Researcher: The target is a DUF1798 family protein from Bacillaceae. Its site spans helices and loops, with aromatic and aliphatic side chains among charged ones.

The target sequence is: MTENHQLMEYTTKLLEAVEYALDTFYKVKESGVDKDFYEIVRPFANQIKELNDKWKEMATEWVQKSKPDYLNKIQINTAADHIEIISIQAFFTQTSKKRFLDSAKSVKYILQTLLDALKNETK

The starting design, a 66-residue minibinder, is: SLFEELERIHAELARGDTSDARFYATWLGPALGQARRKGPAYAAGLTSEDIELLREVVREAIRESQ

Here is the predicted structure of the unmutated complex.
Amino acid sequence: MTENHQLMEYTTKLLEAVEYALDTFYKVKESGVDKDFYEIVRPFANQIKELNDKWKEMATEWVQKSKPDYLNKIQINTAADHIEIISIQAFFTQTSKKRFLDSAKSVKYILQTLLDALKNETK
Amino acid sequence: SLFEELERIHAELARGDTSDARFYATWLGPALGQARRKGPAYAAGLTSEDIELLREVVREAIRESQ
């Protein structure tokens, strides 16, 4: 119960971070102005890496124990890798729109799938 | 110089196969890009602690590749 609650909390926080990165990406593309590395990018990316590393560990353990048909360790690892990259790339005008949006979409799908699964287990 | 050292570290991170090497290569690339545009003094915002962290990530990536 407590372990799943923590995983739900971290999954929710990462989903919020991805939404923030998406909003930021569009704003940066509109303005044409990169965000400052030290004031904006580094603090956000470092905060997200810490959260993401803990999330990856917990989500991997949950998948290994629960063995769901719809979510596997490879998808968790892929989401974690994408989260690390998009948490930086959101802030720069040169970031490819297609690649960024594809990565964000993939991450959101995985995070939402896990969150839904966790909510069903805690009922 | 500091900038030349950071470029070497970036290249080593980019060759690394560990998750941390990939993250910090992605992290350091934009910082160097902004330093090239704004001047090398901009790179000085990386502290000695940041640089030692990056060096340790490089060492770990080398160990993991062997």
């Amino acid at each position: 119960m407590t372990e799943n609650h923590q995983l739900m909390e971290y999954t929710t926080k990462l989903l919020e971070a991805v939404e923030y990165a998406l909003d930021t990406f569009y704003k940066v593309k509109e303005s044409g102005v990169d965000k400052d590395f030290y004031e904006i990018v580094r603090p956000f990316a470092n905060q997200i890496k810490e959260l993401n590393d803990k999330w990856k560990e917990m989500a991997t353990e949950w998948v290994q124990k629960s063995k769901p048909d719809y979510l596997n360790k490879i998808q968790i690892n892929t989401a974690a890798d994408h989260i690390e990259i998009i948490s930086i790339q959101a802030f720069f005008t040169q970031t490819s729109k297609k690649r960024f949006l594809d990565s964000a979409k993939s991450v959101k799908y995985i995070l939402q799938t896990l969150l839904d699964a966790l909510k069903n287990e805690t009922k | 110089s500091l900038f030349e050292e950071l470029e070497r570290i970036h290249a080593e991170l980019a060759r690394g196969d560990t998750s941390d090497a990939r993250f910090y290569a992605t992290w350091l690339g934009p910082a160097l890009g902004q330093a090239r545009r704004k001047g090398p003094a901009y790179a000085a915002g990386l502290t000695s602690e940041d640089i030692e962290l990056l060096r340790e990530v490089v060492r770990e990536a080398i160990r993991e590749s062997q």

Modeller: Every structure and binding effect we discuss is predicted by computation, not measured. Each mutant carries one or more swaps in the binder and is compared with the baseline, the best design so far.

Researcher: Binder Tyr24, in helix 2, rests against target Lys49, while Gly45, in helix 3, grazes target Tyr38 and Arg42. What happens with p.Tyr24Glu and p.Gly45Glu together?

Modeller: The mutant ranks worse than the start and cannot be placed reliably on the target. Losing the ring against Lys49 may matter, but either swap could be responsible.

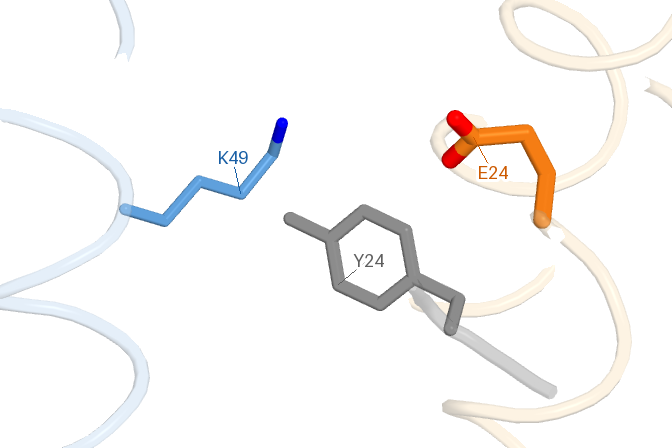
The p.Tyr24Glu swap near target Lys49, overlaid on the baseline pose, with the old side chain gray, the new one orange and target residues blue. Dashes in these pictures mark polar contacts in a single prediction; the text follows the consensus of the predictions, so the two can differ.

Researcher: How about p.Gly45Asp with p.Leu46Asp? Leu46 sits in a binder loop and leans on target Tyr38.

Modeller: This pair is predicted to bind more weakly, and its contacts are uncertain. A carboxylate is probably a poor substitute for leucine against an aromatic ring, though the two effects cannot be separated.

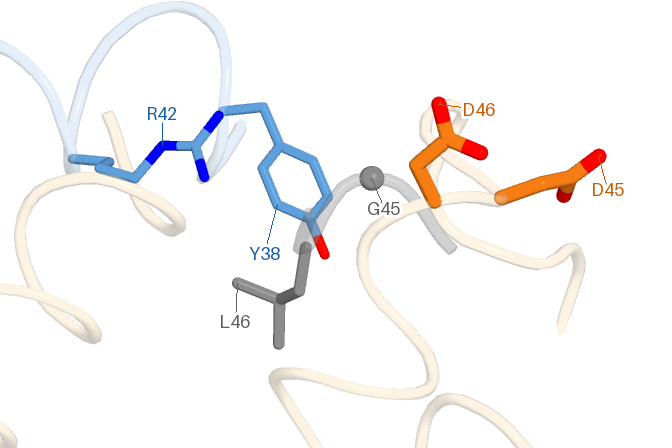
The p.Gly45Asp and p.Leu46Asp swaps, overlaid on the baseline pose, with target Tyr38 and Arg42.

Researcher: Binder Trp27, in helix 2, lies against target Phe37, Arg42 and Ile88 and hydrogen-bonds to Asn46. What does p.Trp27Tyr do?

Modeller: It is expected to hurt. No dependable arrangement emerges, but tyrosine's smaller ring probably cannot cover the same surface while also reaching Asn46.

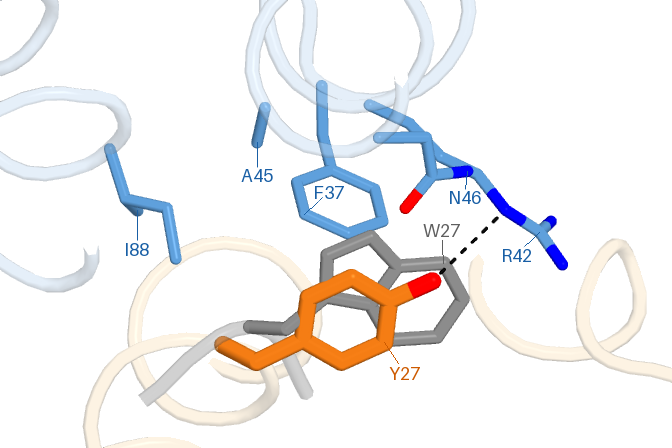
The p.Trp27Tyr swap among target Phe37, Arg42, Asn46 and Ile88.

Researcher: Also in helix 2, Asp20 forms a salt bridge with target Lys49, close to the like charge of target Asp53. Binder Gln34 hydrogen-bonds to the backbone of target Lys35 and Phe37. What of p.Asp20Tyr plus p.Gln34Tyr?

Modeller: That makes a poorer predicted binder, with no clear placement. Any relief of charge repulsion may be outweighed by giving up the salt bridge, the amide's hydrogen bonds or both.

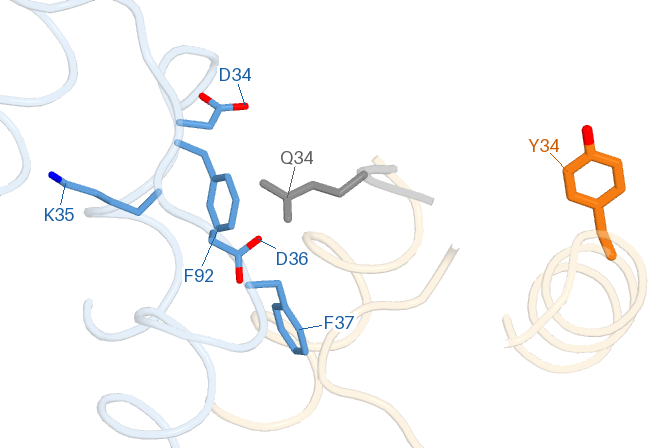
The p.Gln34Tyr swap, overlaid on the baseline pose, near target Lys35, Phe37 and Phe92.

Researcher: Ser19, in the same helix, only brushes target Asp81 and Glu84. How does p.Ser19Asn fare?

Modeller: It ranks about the same, so the baseline stays. Its contacts are unresolved, but serine seems to have little to lose here.

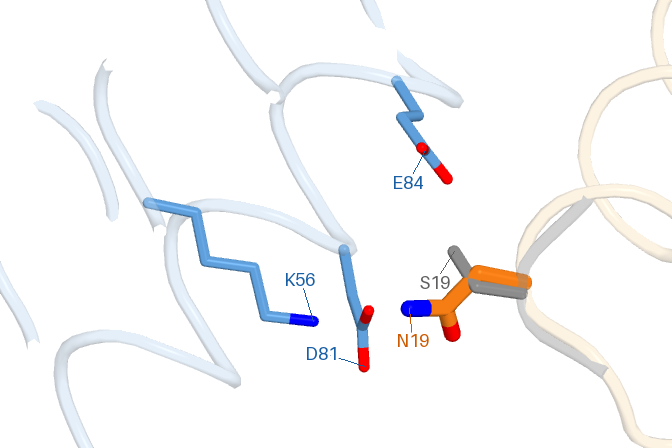
The p.Ser19Asn swap with target Lys56, Asp81 and Glu84.

Researcher: And p.Gln34Asn, changing the amide that bonds to the target's loop backbone?

Modeller: The mutant is expected to be a weaker binder. Its geometry is uncertain, but asparagine is one methylene shorter and may fail to reach target Lys35 and Phe37.

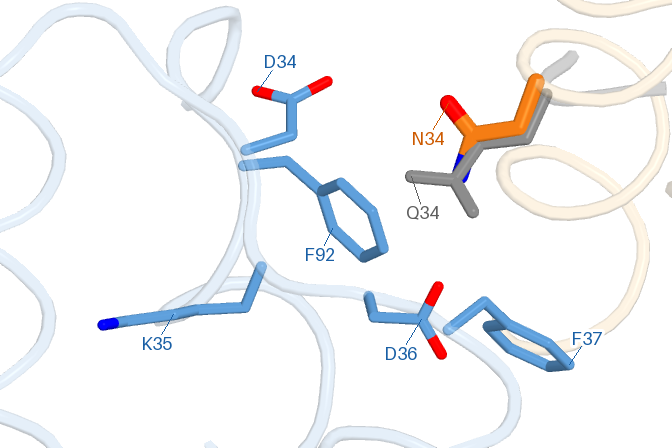
The p.Gln34Asn swap beside target Lys35, Asp36 and Phe37.

Researcher: Binder Phe23, in helix 2, nestles among target Ala45, Lys49, Glu84 and Ile88. What follows from p.Phe23Asp?

Modeller: Predicted binding weakens, and the complex has no trustworthy arrangement. Aspartate presumably sacrifices nonpolar contact while bringing a negative charge near Glu84.

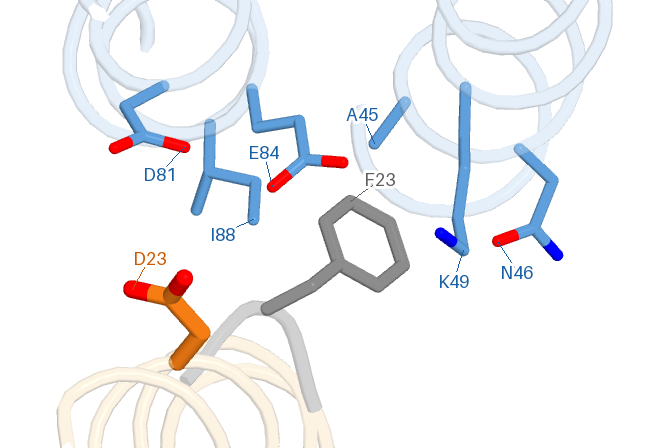
The p.Phe23Asp swap, overlaid on the baseline pose, among target Ala45, Lys49, Glu84 and Ile88.

Researcher: Back at binder Ser19, on the fringe of target Asp81 and Glu84, what about p.Ser19Lys?

Modeller: The ranking is essentially unchanged, and serine stays. Lysine could in principle pair with those acids, but there is no reliable structure to show that it does.

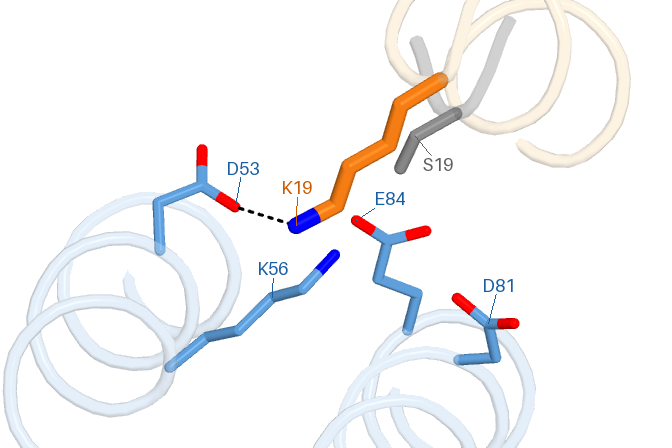
The p.Ser19Lys swap with target Asp53, Lys56, Asp81 and Glu84.

Researcher: Binder Asp50, in helix 4, makes a salt bridge with target Arg42. How does p.Asp50Glu compare?

Modeller: It is predicted to bind far more tightly and becomes the baseline. Glu50 keeps the salt bridge and also lies against Arg42, while the backbone of binder Gly45 gains a hydrogen bond to that arginine. The extra methylene probably lets the acid meet Arg42 in a position that suits all these interactions.

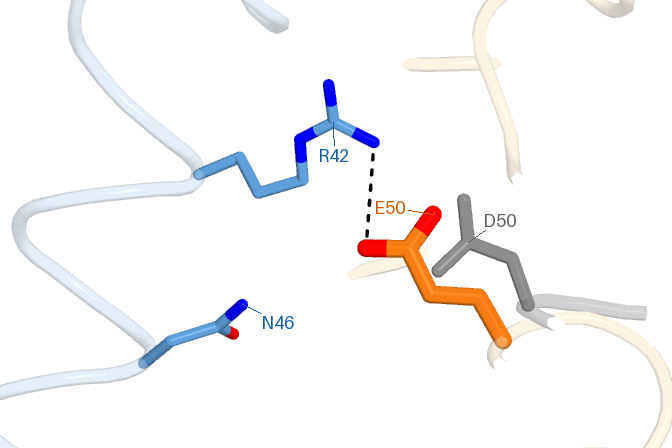
The p.Asp50Glu swap with target Arg42 and Asn46.

Researcher: With Glu50 in place, consider p.Phe23Ala and p.Gly45Trp. They replace the ring lying between target Ala45 and Ile88, and the glycine now bonded to target Arg42.

Modeller: The mutant ranks far worse, with no settled binding geometry. Alanine may leave a gap, and tryptophan may crowd Arg42, but neither can be blamed alone.

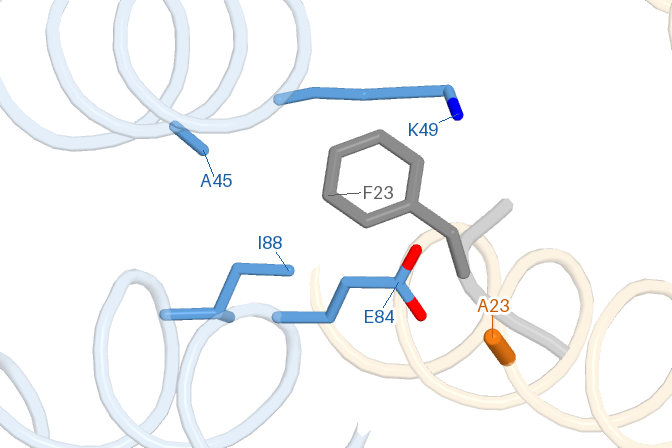
The p.Phe23Ala swap, overlaid on the baseline pose, with target Ala45, Lys49, Glu84 and Ile88.

Researcher: What does p.Tyr24Glu do by itself, replacing the ring against target Lys49?

Modeller: It is expected to hurt greatly. The new contacts are unclear, but the result suggests that a ring along lysine's hydrocarbon stem is worth more here than an opposite charge.

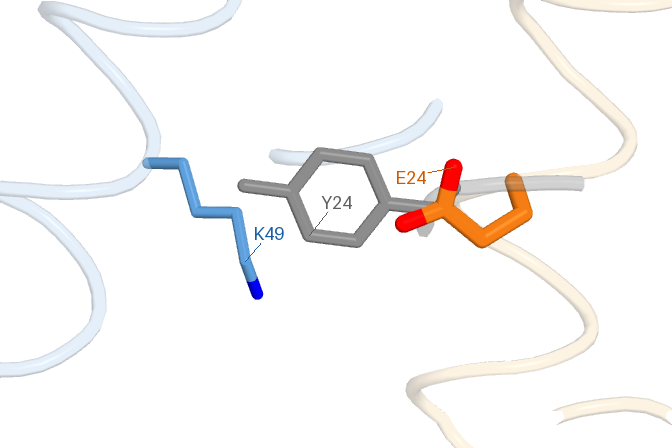
The p.Tyr24Glu swap beside target Lys49.

Researcher: And p.Phe23Val, where the binder's ring meets target Ala45, Lys49, Glu84 and Ile88?

Modeller: That is a far poorer predicted binder, with no dependable placement. Valine is nonpolar but short and branched, so hydrophobicity apparently needs to come with enough reach.

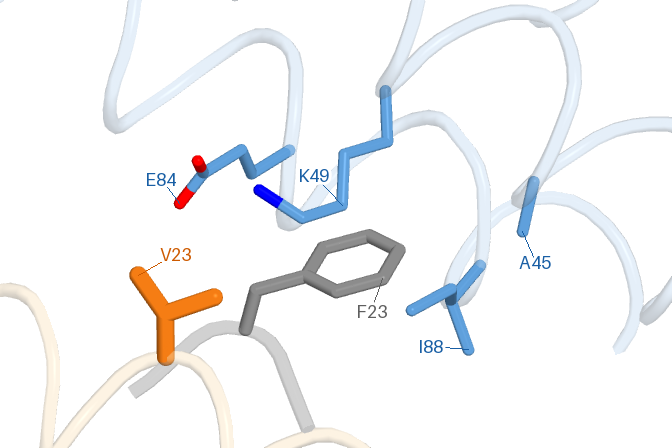
The p.Phe23Val swap, overlaid on the baseline pose, among target Ala45, Lys49, Glu84 and Ile88.

Researcher: In the binder's loop, Leu46 contacts target Tyr38. What happens with p.Leu46Ile?

Modeller: This mutant ranks better, so Ile46 joins Glu50 in the baseline. It still rests on Tyr38, and the contacts do not explain the gain. Branching nearer the backbone might suit the loop's shape.

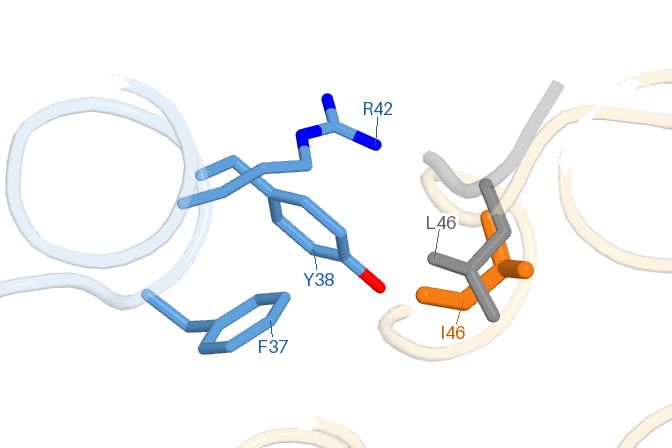
The p.Leu46Ile swap with target Phe37, Tyr38 and Arg42.

Researcher: Binder Pro30, in helix 2, touches target Phe92, while Val58, in helix 4, makes no lasting contact with the target. What about p.Pro30Ala with p.Val58Ile?

Modeller: Together they are expected to help, and both enter the baseline. Ala30 touches target Phe37 as well as Phe92. Binder Gln34 now rests against Phe92 too, and binder Tyr42 against Phe37. Replacing proline may let the helix settle more closely, but Ile58 could contribute through the binder's own fold, so the credit belongs to the pair.

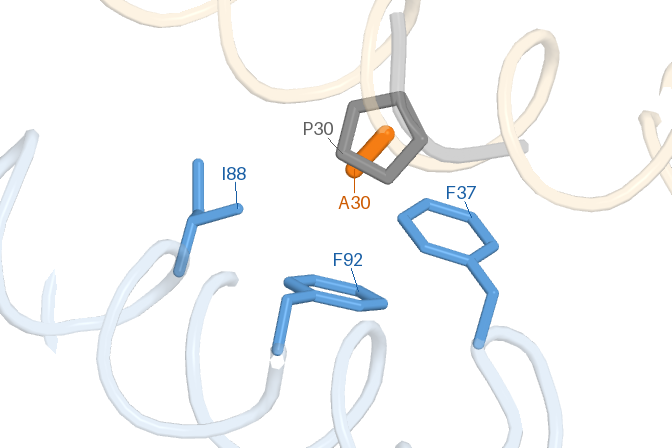
The p.Pro30Ala swap with target Phe37, Ile88 and Phe92.

Researcher: On this baseline, binder Phe23 still sits among target Ala45, Lys49, Glu84 and Ile88. How does p.Phe23Asp fare here?

Modeller: It is predicted to bind far more weakly, and its position on the target is uncertain. The gains elsewhere apparently cannot make up for a small charged group replacing that ring.

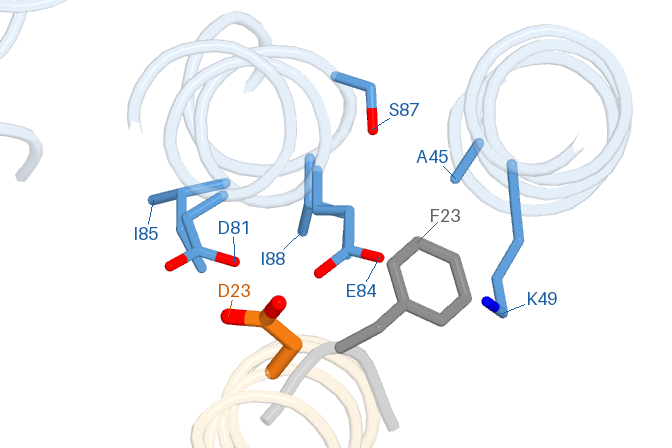
The p.Phe23Asp swap, overlaid on the baseline pose, near target Ala45, Lys49, Glu84 and Ile88.

Researcher: Binder Arg37, in helix 2, forms a salt bridge with target Asp34. What does p.Arg37Lys change?

Modeller: Predicted binding stays about level, and the baseline keeps arginine. Lysine makes the same salt bridge, which suggests that either positive group serves.

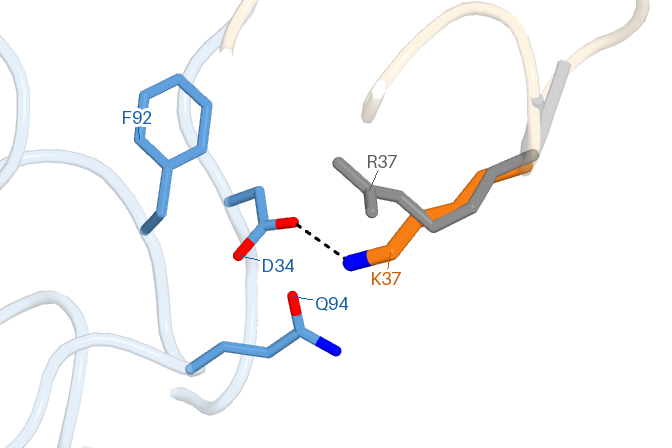
The p.Arg37Lys swap with target Asp34, Phe92 and Gln94.

Researcher: What of p.Gly45Ile, at the glycine whose backbone hydrogen-bonds to target Arg42?

Modeller: The mutant ranks worse. Ile45 leans on target Tyr38, and the bond to Arg42 is gone. Binder Ala31 gains a backbone hydrogen bond to Tyr38. Binder Gln34 trades its contacts with target Lys35 and Phe92 for a hydrogen bond to Asp36 and contact with Tyr38, while binder Tyr42 loses its bond to Asp36. The added bulk seems to push the neighbouring interface into a less favorable arrangement.

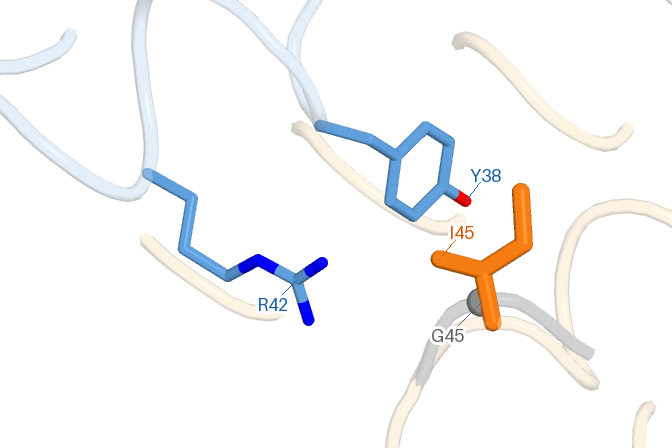
The p.Gly45Ile swap with target Tyr38 and Arg42.

Researcher: Binder Arg22, in helix 2, pairs with target Asp81 in a salt bridge. And p.Arg22Asn?

Modeller: It is expected to make little difference, so arginine stays. Asparagine loses the bridge and only skims target Ile85. That charge pair may add little, as is common where water competes for both partners.

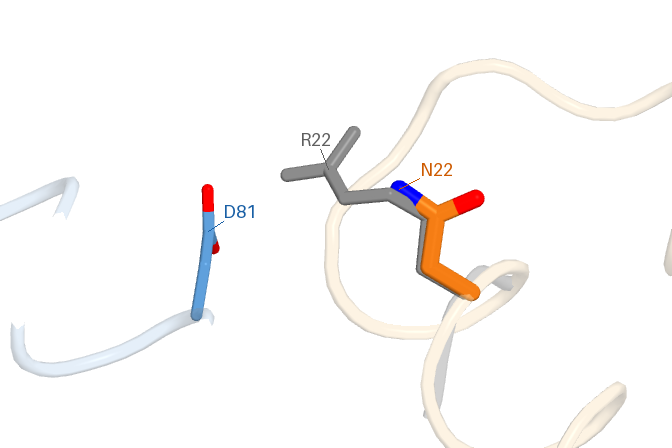
The p.Arg22Asn swap beside target Asp81.

Researcher: Which design comes out best overall?

Modeller: The one carrying p.Pro30Ala, p.Leu46Ile, p.Asp50Glu and p.Val58Ile. It ranks far better than the start, and its interface is predicted with confidence.

Its sequence is: SLFEELERIHAELARGDTSDARFYATWLGAALGQARRKGPAYAAGITSEEIELLREVIREAIRESQ

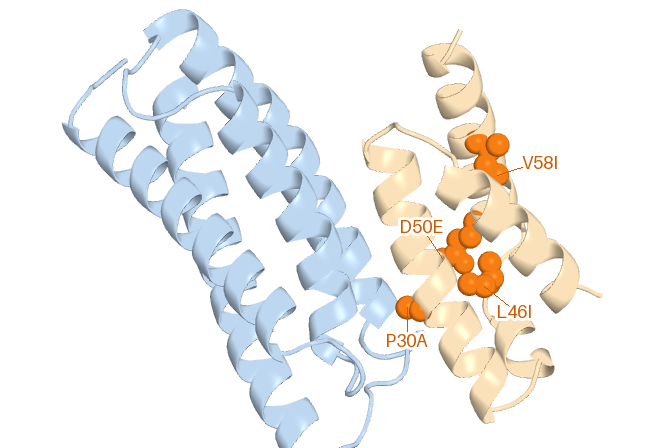
The whole final complex, with the target pale blue, the binder pale orange and the side chains that differ from the start as orange spheres.

Researcher: What does this target want from a binder?

Modeller: The predictions favor large aromatic side chains on binder helix 2: Phe23 between target Ala45 and Ile88, Tyr24 along target Lys49, and Trp27 across target Phe37, Arg42 and Ile88, with its hydrogen bond to Asn46. They also favor polar groups with enough reach. Binder Gln34 is preferred to asparagine for the target's loop backbone, and Glu50 is strongly preferred to aspartate for target Arg42.

Near target Tyr38, the preferred binder residues are glycine at 45 and isoleucine at 46. Binder Tyr42 also grips that loop, though no mutant tests it. Alanine at binder position 30, against target Phe37 and Phe92, is favored in combination with Ile58 in the binder. Positions 19, 22 and 37 of the binder tolerate the swaps tried.

The predictions argue against shrinking the aromatics, putting acids at binder positions 23 or 24, shortening Gln34, or adding bulk at Gly45.